# Reading a minibinder interface, one swap at a time

Let's begin with a tryptophan. It sits on a loop of our target, Ran-binding protein 10 from Paenibacillus, and offers a broad aromatic surface to a helical minibinder of 63 residues. The structures and binding effects we'll discuss are all computed, and would take experiments to confirm.

Here is the target: MKKLSTLFLLSLILLFGFNQGVYAATVGDSLTFPEEGWNRYDDTDSHIQYEGDGWFKSTNGTFYNGSETLTNDNNEKFIKFNFTGTKIRLITTVSIWKTQNYTLSLDGIEYPYTQYNKRSAFQAISFEKTGLPQGEHTLIIKTNGAIGMDAFDIDGILKTYNPDIKNTPGQDTPKDIGRAILVVTMDTGLEKEFDLSMKEVNDFIAWYEAKQAGSGTASYAINKHKNNIGPFSSRNYYVIFNKILTFEVSEYSTK

And here is the starting binder: SAEETKNEIIKALEEEDDEKARAIYNEMRKKFSHRIVNAVEFALTPVEEYLRKKREAEGSRRQ

In silico complex, binder last:
């Protein structure tokens, strides 16, 4: 009886302890490698747009891949990029030398952001946002002071800055990039069919490829759209990565 | 000079005057190139860590 209880309790402690302590990297903590479910991208990725004069590369072994991109003057500058996925972390140096004159916009919504910290750290999480809708997102940082970028953790891929995808009313959504029928075949042989834009299909493929590479969520929500039968204001079908056998994309023209 | 400025910052940090240290640092950013400023910042990191450890040891020590 006591031996069984002790073994069961140790099992529960391992599960809770693992989920609570090891997974709970937070803002200000150093994170030298991406956690499970994240892909890490370097500050030198060509999709990242560093706007304004005075950006320079600092080389040191304390940085991810040996370098970070930074500026030390007070002129207005921007960091801009798009990414796919549901979550993002900014991996930066934090220190008492950083200013607090940053503005971070994610999909047009402003969030508090600073690289100031009383305890200096390299490769630290300076910003985290999870629970975003699966898709493409736009992130803009405006600074009037010292800022640096070392790495980015996302569950998808980096993309060139393009604010037109969600945040600019009246800008064209690319409706003429095409449509397709996406058929997902489960490992049981069950097939599910979805009539989607090619953007939605490409976002699904990006999620699948990221998860195949070891990053991203275990499930993905496919929007069934309001053209389905029923009284629903919205419907999503969640597919589980490990239960997908194949998928087929059949593009069609709407003329 | 940048070396003199670094030593002034270290003195302010030793005195636990973070506001003064930041003020000197901000003046340095106006006067020197970004490469020089970055090099000074790297040199200051181990000093900050040393002072933090020293204060922790003094605060917790009871012989």
């Amino acid at each position: 009886m006591k031996k069984l209880s002790t073994l069961f309790l140790l099992s529960l402690i391992l599960l809770f302890g693992f989920n609570q302590g090891v997974y709970a990297a937070t803002v200000g903590d150093s994170l030298t490698f991406p956690e499970e479910g994240w892909n890490r991208y370097d500050d030198t990725d060509s999709h990242i747009q560093y706007e304004g004069d005075g950006w320079f590369k600092s080389t040191n072994g304390t940085f991810y891949n040996g370098s970070e991109t930074l500026t030390n003057d007070n002129n207005e500058k921007f960091i801009k990029f798009n990414f796919t996925g549901t979550k993002i972390r900014l991996i930066t140096t934090v220190s008492i030398w950083k200013t607090q004159n940053y503005t971070l916009s994610l999909d047009g919504i402003e969030y508090p952001y600073t690289q100031y910290n009383k305890r200096s750290a390299f490769q630290a999480i300076s910003f985290e946002k999870t629970g975003l809708p699966q898709g493409e997102h736009t992130l803009i940082i405006k600074t009037n002071g010292a800022i640096g970028m070392d790495a980015f953790d996302i569950d998808g891929i980096l993309k060139t800055y393009n604010p037109d995808i969600k945040n600019t009313p009246g800008q064209d959504t690319p409706k003429d990039i095409g449509r397709a029928i996406l058929v997902v075949t489960m490992d049981t042989g069950l097939e599910k069919e979805f009539d989607l834009s090619m953007k939605e299909v490409n976002d699904f493929i990006a999620w699948y490829e990221a998860k195949q590479a070891g990053s991203g969520t275990a499930s993905y929500a496919i929007n069934k759209h309001k053209n389905n039968i029923g009284p629903f204001s919205s419907r999503n079908y969640y597919v589980i990565f490990n239960k997908i056998l194949t998928f087929e994309v059949s593009e069609y023209s709407t003329k | 000079s940048a070396e003199e400025t670094k030593n002034e910052i270290i003195k302010a940090l030793e005195e636990e005057d973070d506001e003064k240290a930041r003020a000197i640092y901000n003046e340095m950013r106006k006067k020197f190139s970004h490469r020089i400023v970055n090099a000074v910042e790297f040199a200051l990191t181990p000093v900050e860590e040393y002072l933090r450890k020293k204060r922790e040891a003094e605060g917790s020590r009871r012989q």

That tryptophan is the target's Trp97, and side chains from binder helices 1, 2 and 3 gather around it. Helix 3 also reaches the target's Phe56, on a strand, and Phe122, on a loop. Each candidate makes one swap in the best design so far, which we'll call the reference.

## 1. Histidine 34 to serine

With this swap on helix 3, the predicted complex is tighter than with the starting binder. Histidine rests against the target's Phe56, and so does serine, so the contacts alone don't explain the gain. Perhaps the smaller side chain fits more easily. This candidate becomes the reference.

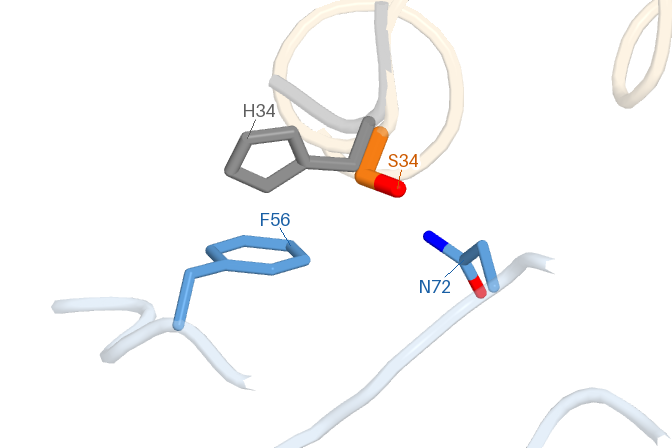
Histidine 34 to serine near target Phe56 and Asn72, with the old side chain gray, the new one orange and target residues blue. The close-ups each come from a single predicted structure, whose polar contacts are dashed; the text counts only contacts that most of the models share.

## 2. Alanine 21 to threonine

The modelled grip on the target loosens sharply. Alanine, on helix 2, sets its methyl group against the target's Trp97; with threonine, the binder cannot be placed reliably. Probably there is no room for a branched side chain so near the ring. We keep alanine.

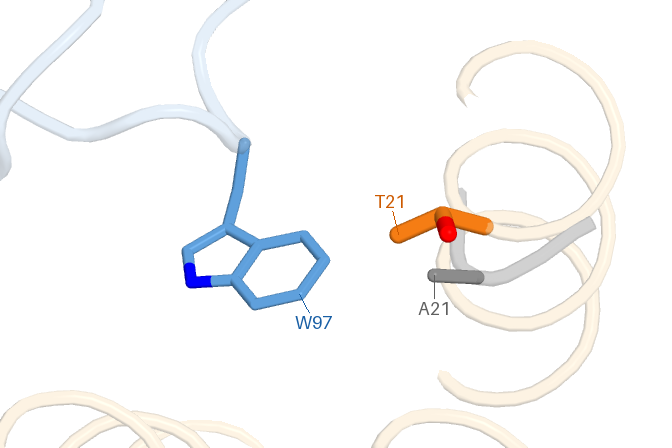
Alanine 21 to threonine, beside the target's Trp97.

## 3. Serine 34 to tryptophan

Here predicted binding suffers. Tryptophan meets the target's Phe56 as serine does, but the binder's Asn38, a turn along the helix, loses its own contact with that ring. The bulky indole may be crowding its neighbours, and serine stays.

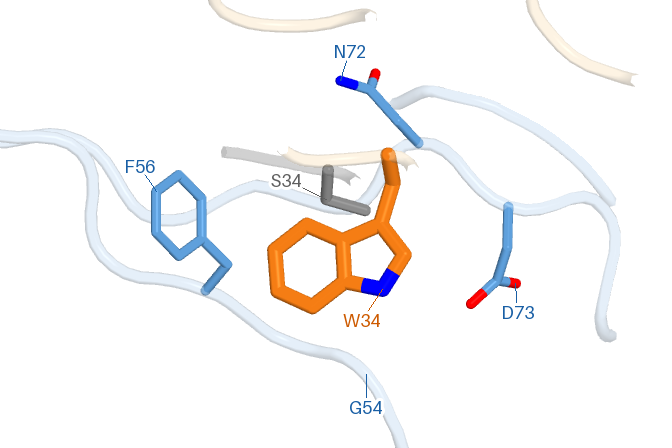
Serine 34 to tryptophan, with target Gly54, Phe56, Asn72 and Asp73.

## 4. Valine 37 to tyrosine

This variant is predicted to bind far worse. Valine, on helix 3, only grazes the target's Asn72, which might suggest space to fill. Yet tyrosine yields no trustworthy arrangement of the complex, so we can only suspect that its ring is too large. We keep valine.

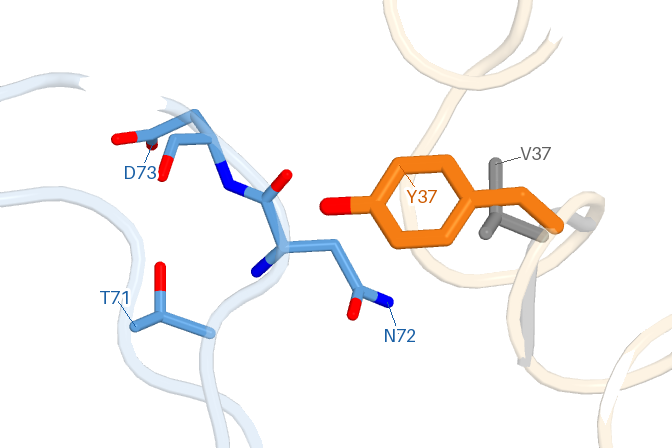
Valine 37 to tyrosine, laid onto the reference pose near target Thr71, Asn72 and Asp73.

## 5. Threonine 45 to tyrosine

Carrying this swap on helix 3, the binder forms a stronger computed interaction than the reference. Threonine touches only the target's Phe122. Tyrosine keeps that contact and reaches Ser95, Trp97 and Ser120 too, although the binder's Arg22 loses a hydrogen bond to the target's Ile96 backbone. Bridging these loops with one ring plausibly outweighs the loss. Tyr45 joins Ser34 in the reference.

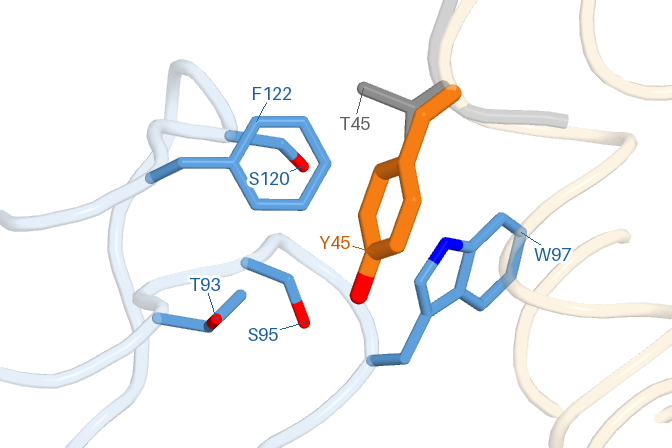
Threonine 45 to tyrosine, among target Ser95, Trp97, Ser120 and Phe122.

## 6. Leucine 44 to glutamate

Predicted binding deteriorates severely. Leucine, on helix 3, lies against the target's Trp97, while the glutamate variant has no dependable pose to inspect. Burying a carboxylate means stripping away its water, a likely penalty in this greasy spot. Leucine stays.

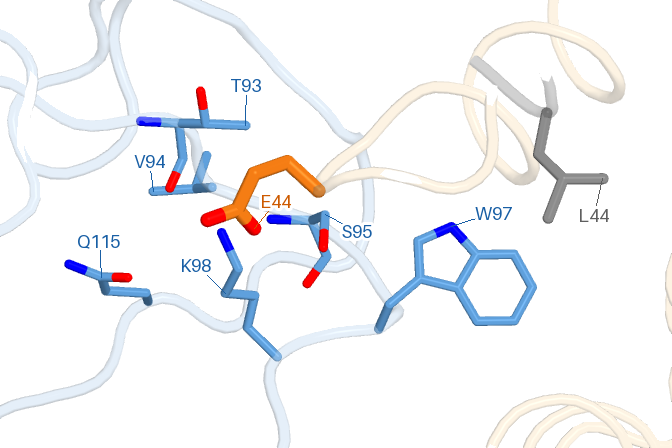
Leucine 44 to glutamate, laid onto the reference pose near target Ser95, Trp97 and Lys98.

## 7. Tyrosine 25 to threonine

The complex is expected to be far looser than with the reference. Both side chains reach from helix 2 to the target's Trp97, but the binder's arginines rearrange. Arg22 leaves Trp97 for target Tyr116, and Arg29 trades its hydrogen bond with target Asn74 for one with the Trp97 backbone. Threonine probably cannot replace a broad aromatic face, so we drop this candidate.

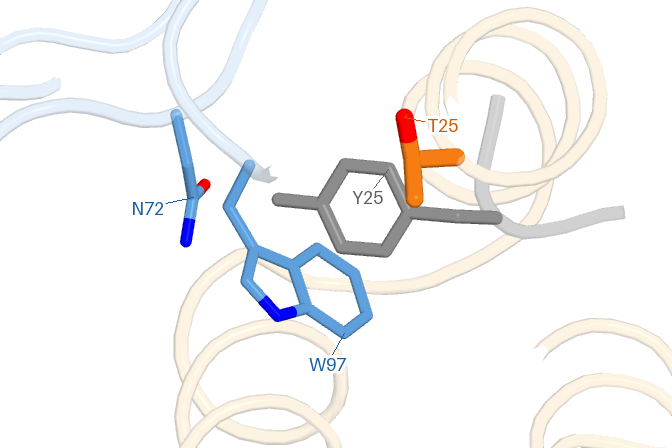
Tyrosine 25 to threonine, with target Asn72 and Trp97.

## 8. Valine 37 to asparagine

The computed grip loosens greatly. Valine's light touch on the target's Asn72 gives way to a complex too uncertain to interpret. Asparagine is close to valine in size, so bulk alone cannot explain both this result and tyrosine's. The position seems to need something compact and nonpolar, and valine remains.

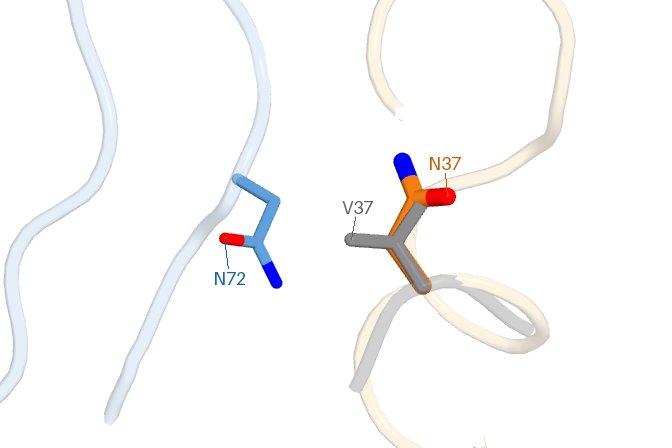
Valine 37 to asparagine, laid onto the reference pose beside target Asn72.

## 9. Asparagine 38 to alanine

On this swap, predicted binding is essentially unaffected. From helix 3, asparagine touches the target's Phe56 and hydrogen-bonds to its Ser58; alanine keeps only the Phe56 contact. That bond may earn little because water can satisfy the same groups. The reference stands.

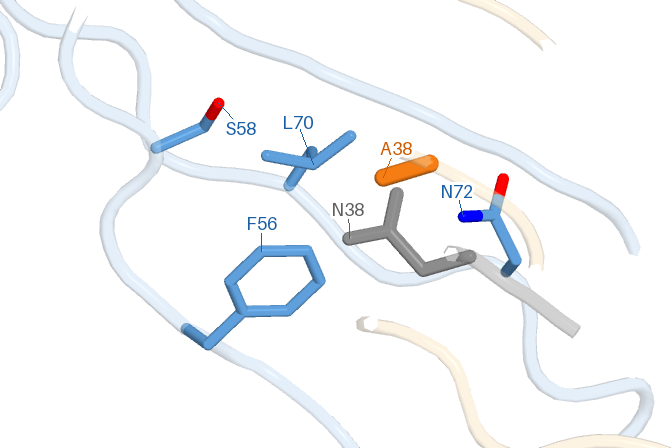
Asparagine 38 to alanine, with target Phe56, Ser58, Leu70 and Asn72.

## 10. Serine 34 to asparagine

This variant is modelled to bind about as well. Serine touches the target's Phe56 and Asn72, and its backbone hydrogen-bonds to the latter. Asparagine keeps Phe56 and bonds to the target backbone at Gly54 and Asn72, while the binder's Arg29 comes near the target's Lys77, another positive charge. These effects may cancel, and we keep serine.

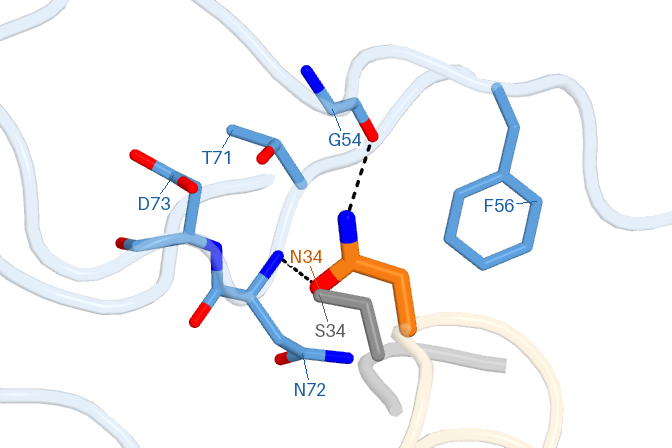
Serine 34 to asparagine, near target Gly54, Phe56 and Asn72.

## 11. Arginine 29 to methionine

With methionine on helix 2, the computed interaction roughly matches the reference's. Arginine's hydrogen bonds to the target's Asn74 and Asn72 backbone give way to packing against its Asp73, and the binder's Tyr45 loses touch with target Trp97. Those polar links appear replaceable, but with nothing gained, arginine stays.

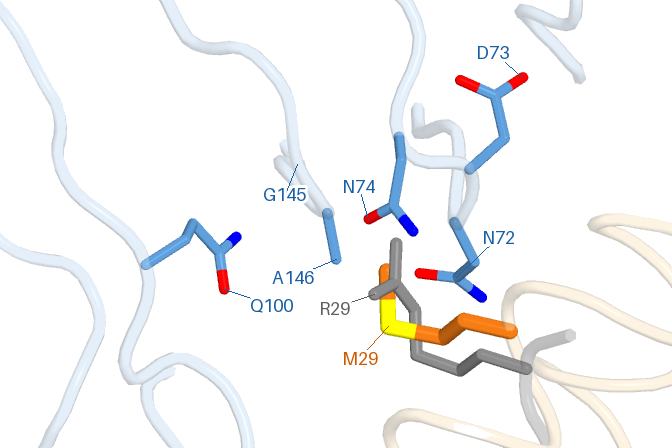
Arginine 29 to methionine, near target Asn72, Asp73 and Asn74.

## 12. Phenylalanine 42 to histidine

Predicted binding remains comparable. Either ring extends from helix 3 to nestle against the target's Asn60, Phe63 and Phe122. This patch mixes polar and aromatic groups, so a flat shape may count for more than greasiness. We keep phenylalanine.

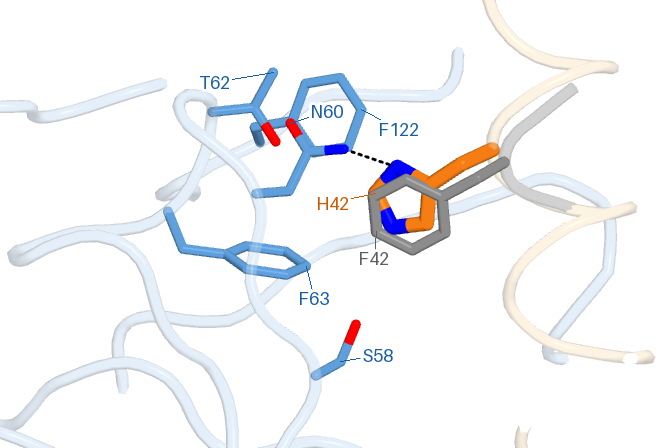
Phenylalanine 42 to histidine, among target Asn60, Phe63 and Phe122.

## 13. Glutamate 48 to phenylalanine

The modelled complex is much looser. Glutamate, on helix 3, leans on the target's Trp97 and hydrogen-bonds to both it and Ser120. Phenylalanine cannot make those bonds and lies against target Ile96 and Lys118 instead. The binder's Arg22 also leaves Trp97, gaining target Tyr116 and bonds to the Ile96 and Lys98 backbone. The new contacts apparently cannot replace a well-placed carboxylate, so glutamate stays.

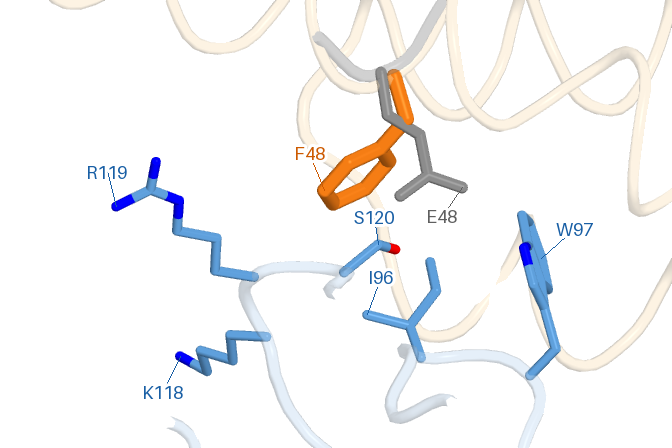
Glutamate 48 to phenylalanine, with target Ile96, Trp97, Lys118 and Ser120.

## 14. Arginine 35 to tyrosine

This candidate is expected to bind about as well as the reference. Both side chains, on helix 3, rest on the target's Phe56. Each offers a flat group, which may be why the charge seems dispensable. We leave arginine in place.

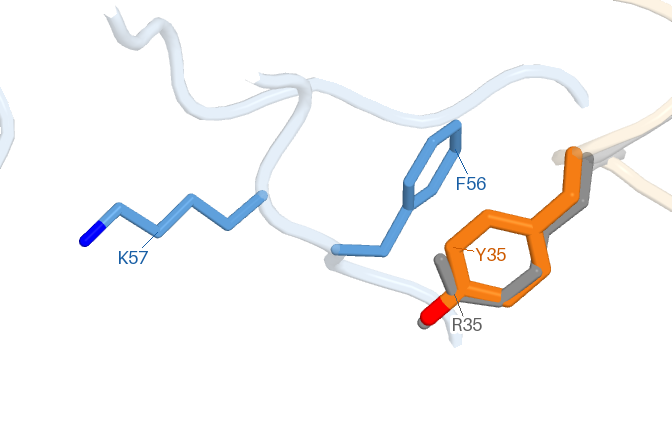
Arginine 35 to tyrosine, beside target Phe56 and Lys57.

## 15. Arginine 22 to asparagine

The predicted grip neither tightens nor loosens appreciably. Like arginine, asparagine touches the target's Trp97 from helix 2, and it adds a hydrogen bond to the neighbouring Ile96 backbone. A shorter polar residue seems adequate, but the reference is unchanged.

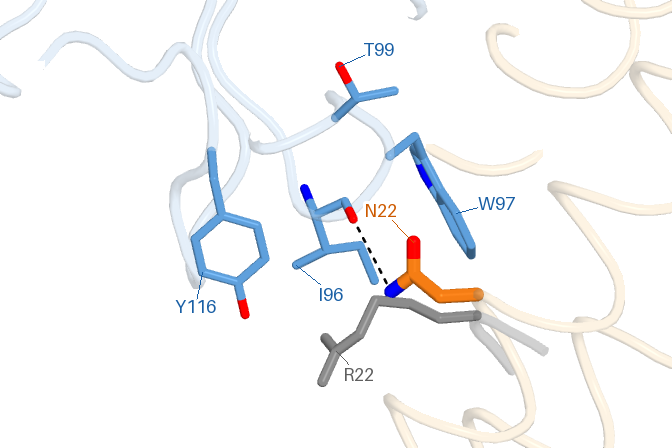
Arginine 22 to asparagine, with target Ile96, Trp97, Thr99 and Tyr116.

## 16. Serine 34 to glutamate

Computed binding is about the same. Glutamate retains the target's Phe56 and Asn72 and adds a hydrogen bond to its Thr71, but approaches the negative charge of its Asp73. Meanwhile, the binder's Arg22 gains target Tyr116 and bonds to the Ile96 and Lys98 backbone. Repulsion may offset the additions, and serine stays.

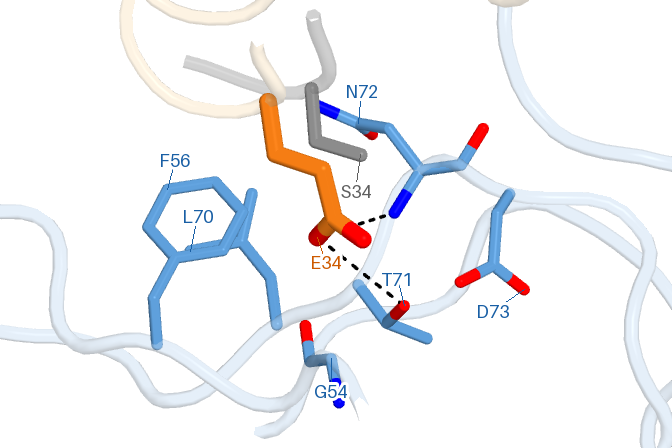
Serine 34 to glutamate, among target Phe56, Thr71, Asn72 and Asp73.

## 17. Tyrosine 25 to phenylalanine

Carrying phenylalanine, the binder forms a stronger predicted interaction. The ring still lies against the target's Trp97, and the binder's Arg22 gains target Tyr116 and bonds to the Ile96 and Lys98 backbone. But we saw those same gains in candidates 13 and 16 without improvement, so they are not a sufficient explanation. Recalling threonine, we can infer that this position favors a ring and does better without the hydroxyl. Phe25 enters the reference.

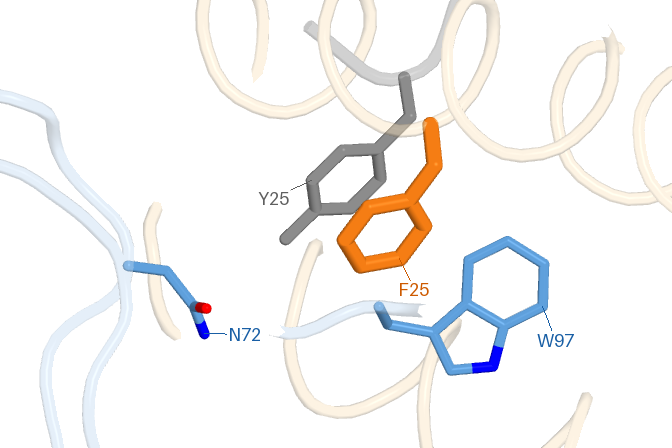
Tyrosine 25 to phenylalanine, with target Asn72 and Trp97.

## 18. Serine 34 to threonine

After this swap, modelled binding remains comparable. Threonine still meets the target's Phe56, though the bond from the binder backbone to target Asn72 disappears. An extra methyl group seems tolerable here, and we keep serine.

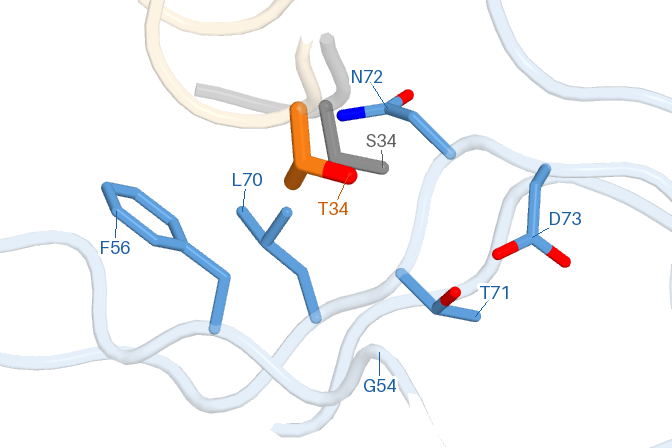
Serine 34 to threonine, near target Phe56, Thr71 and Asn72.

## What this target wants

The best design overall is candidate 17, which combines Ser34, Tyr45 and Phe25. It is predicted to bind far better than the start, with a confidently modelled interface.

Here is its sequence: SAEETKNEIIKALEEEDDEKARAIFNEMRKKFSSRIVNAVEFALYPVEEYLRKKREAEGSRRQ

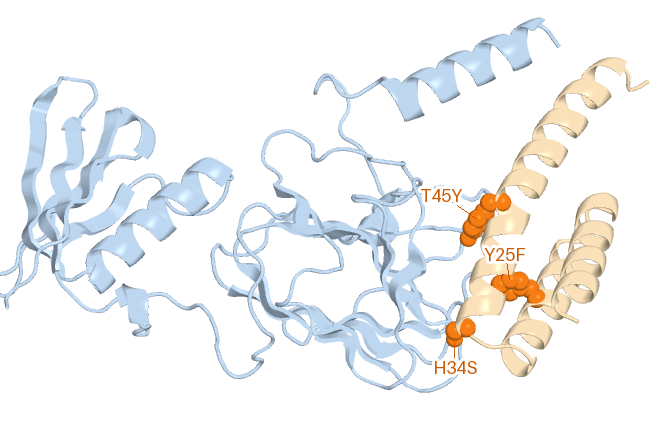
The whole final complex, with the target pale blue, the binder pale orange and side chains that differ from the start as orange spheres.

So we return to the target's Trp97. The predictions favor a close, nonpolar pocket around it, built from the binder's Ala21, Phe25 and Leu44, along with Ile9 and Leu13, which we haven't varied. They favor a tiny side chain at 21, a plain aromatic ring at 25 and a hydrophobic one at 44. Beside that pocket, they prefer tyrosine at 45, spanning the target's Trp97 and Phe122, and glutamate at 48, hydrogen-bonding to its Trp97 and Ser120.

Toward the target's Phe56 and Asn72, the predictions favor compact, nonpolar valine at binder position 37 and a residue without a ring at 34, where serine, asparagine, glutamate and threonine perform similarly. Binder positions 22, 29, 35, 38 and 42 each tolerate the one alternative tried.

What the predictions tell us to avoid is added bulk at 21, bulk or polarity at 37, charge at 44, a ring at 34, and losing either the ring at 25 or the hydrogen-bonding group at 48.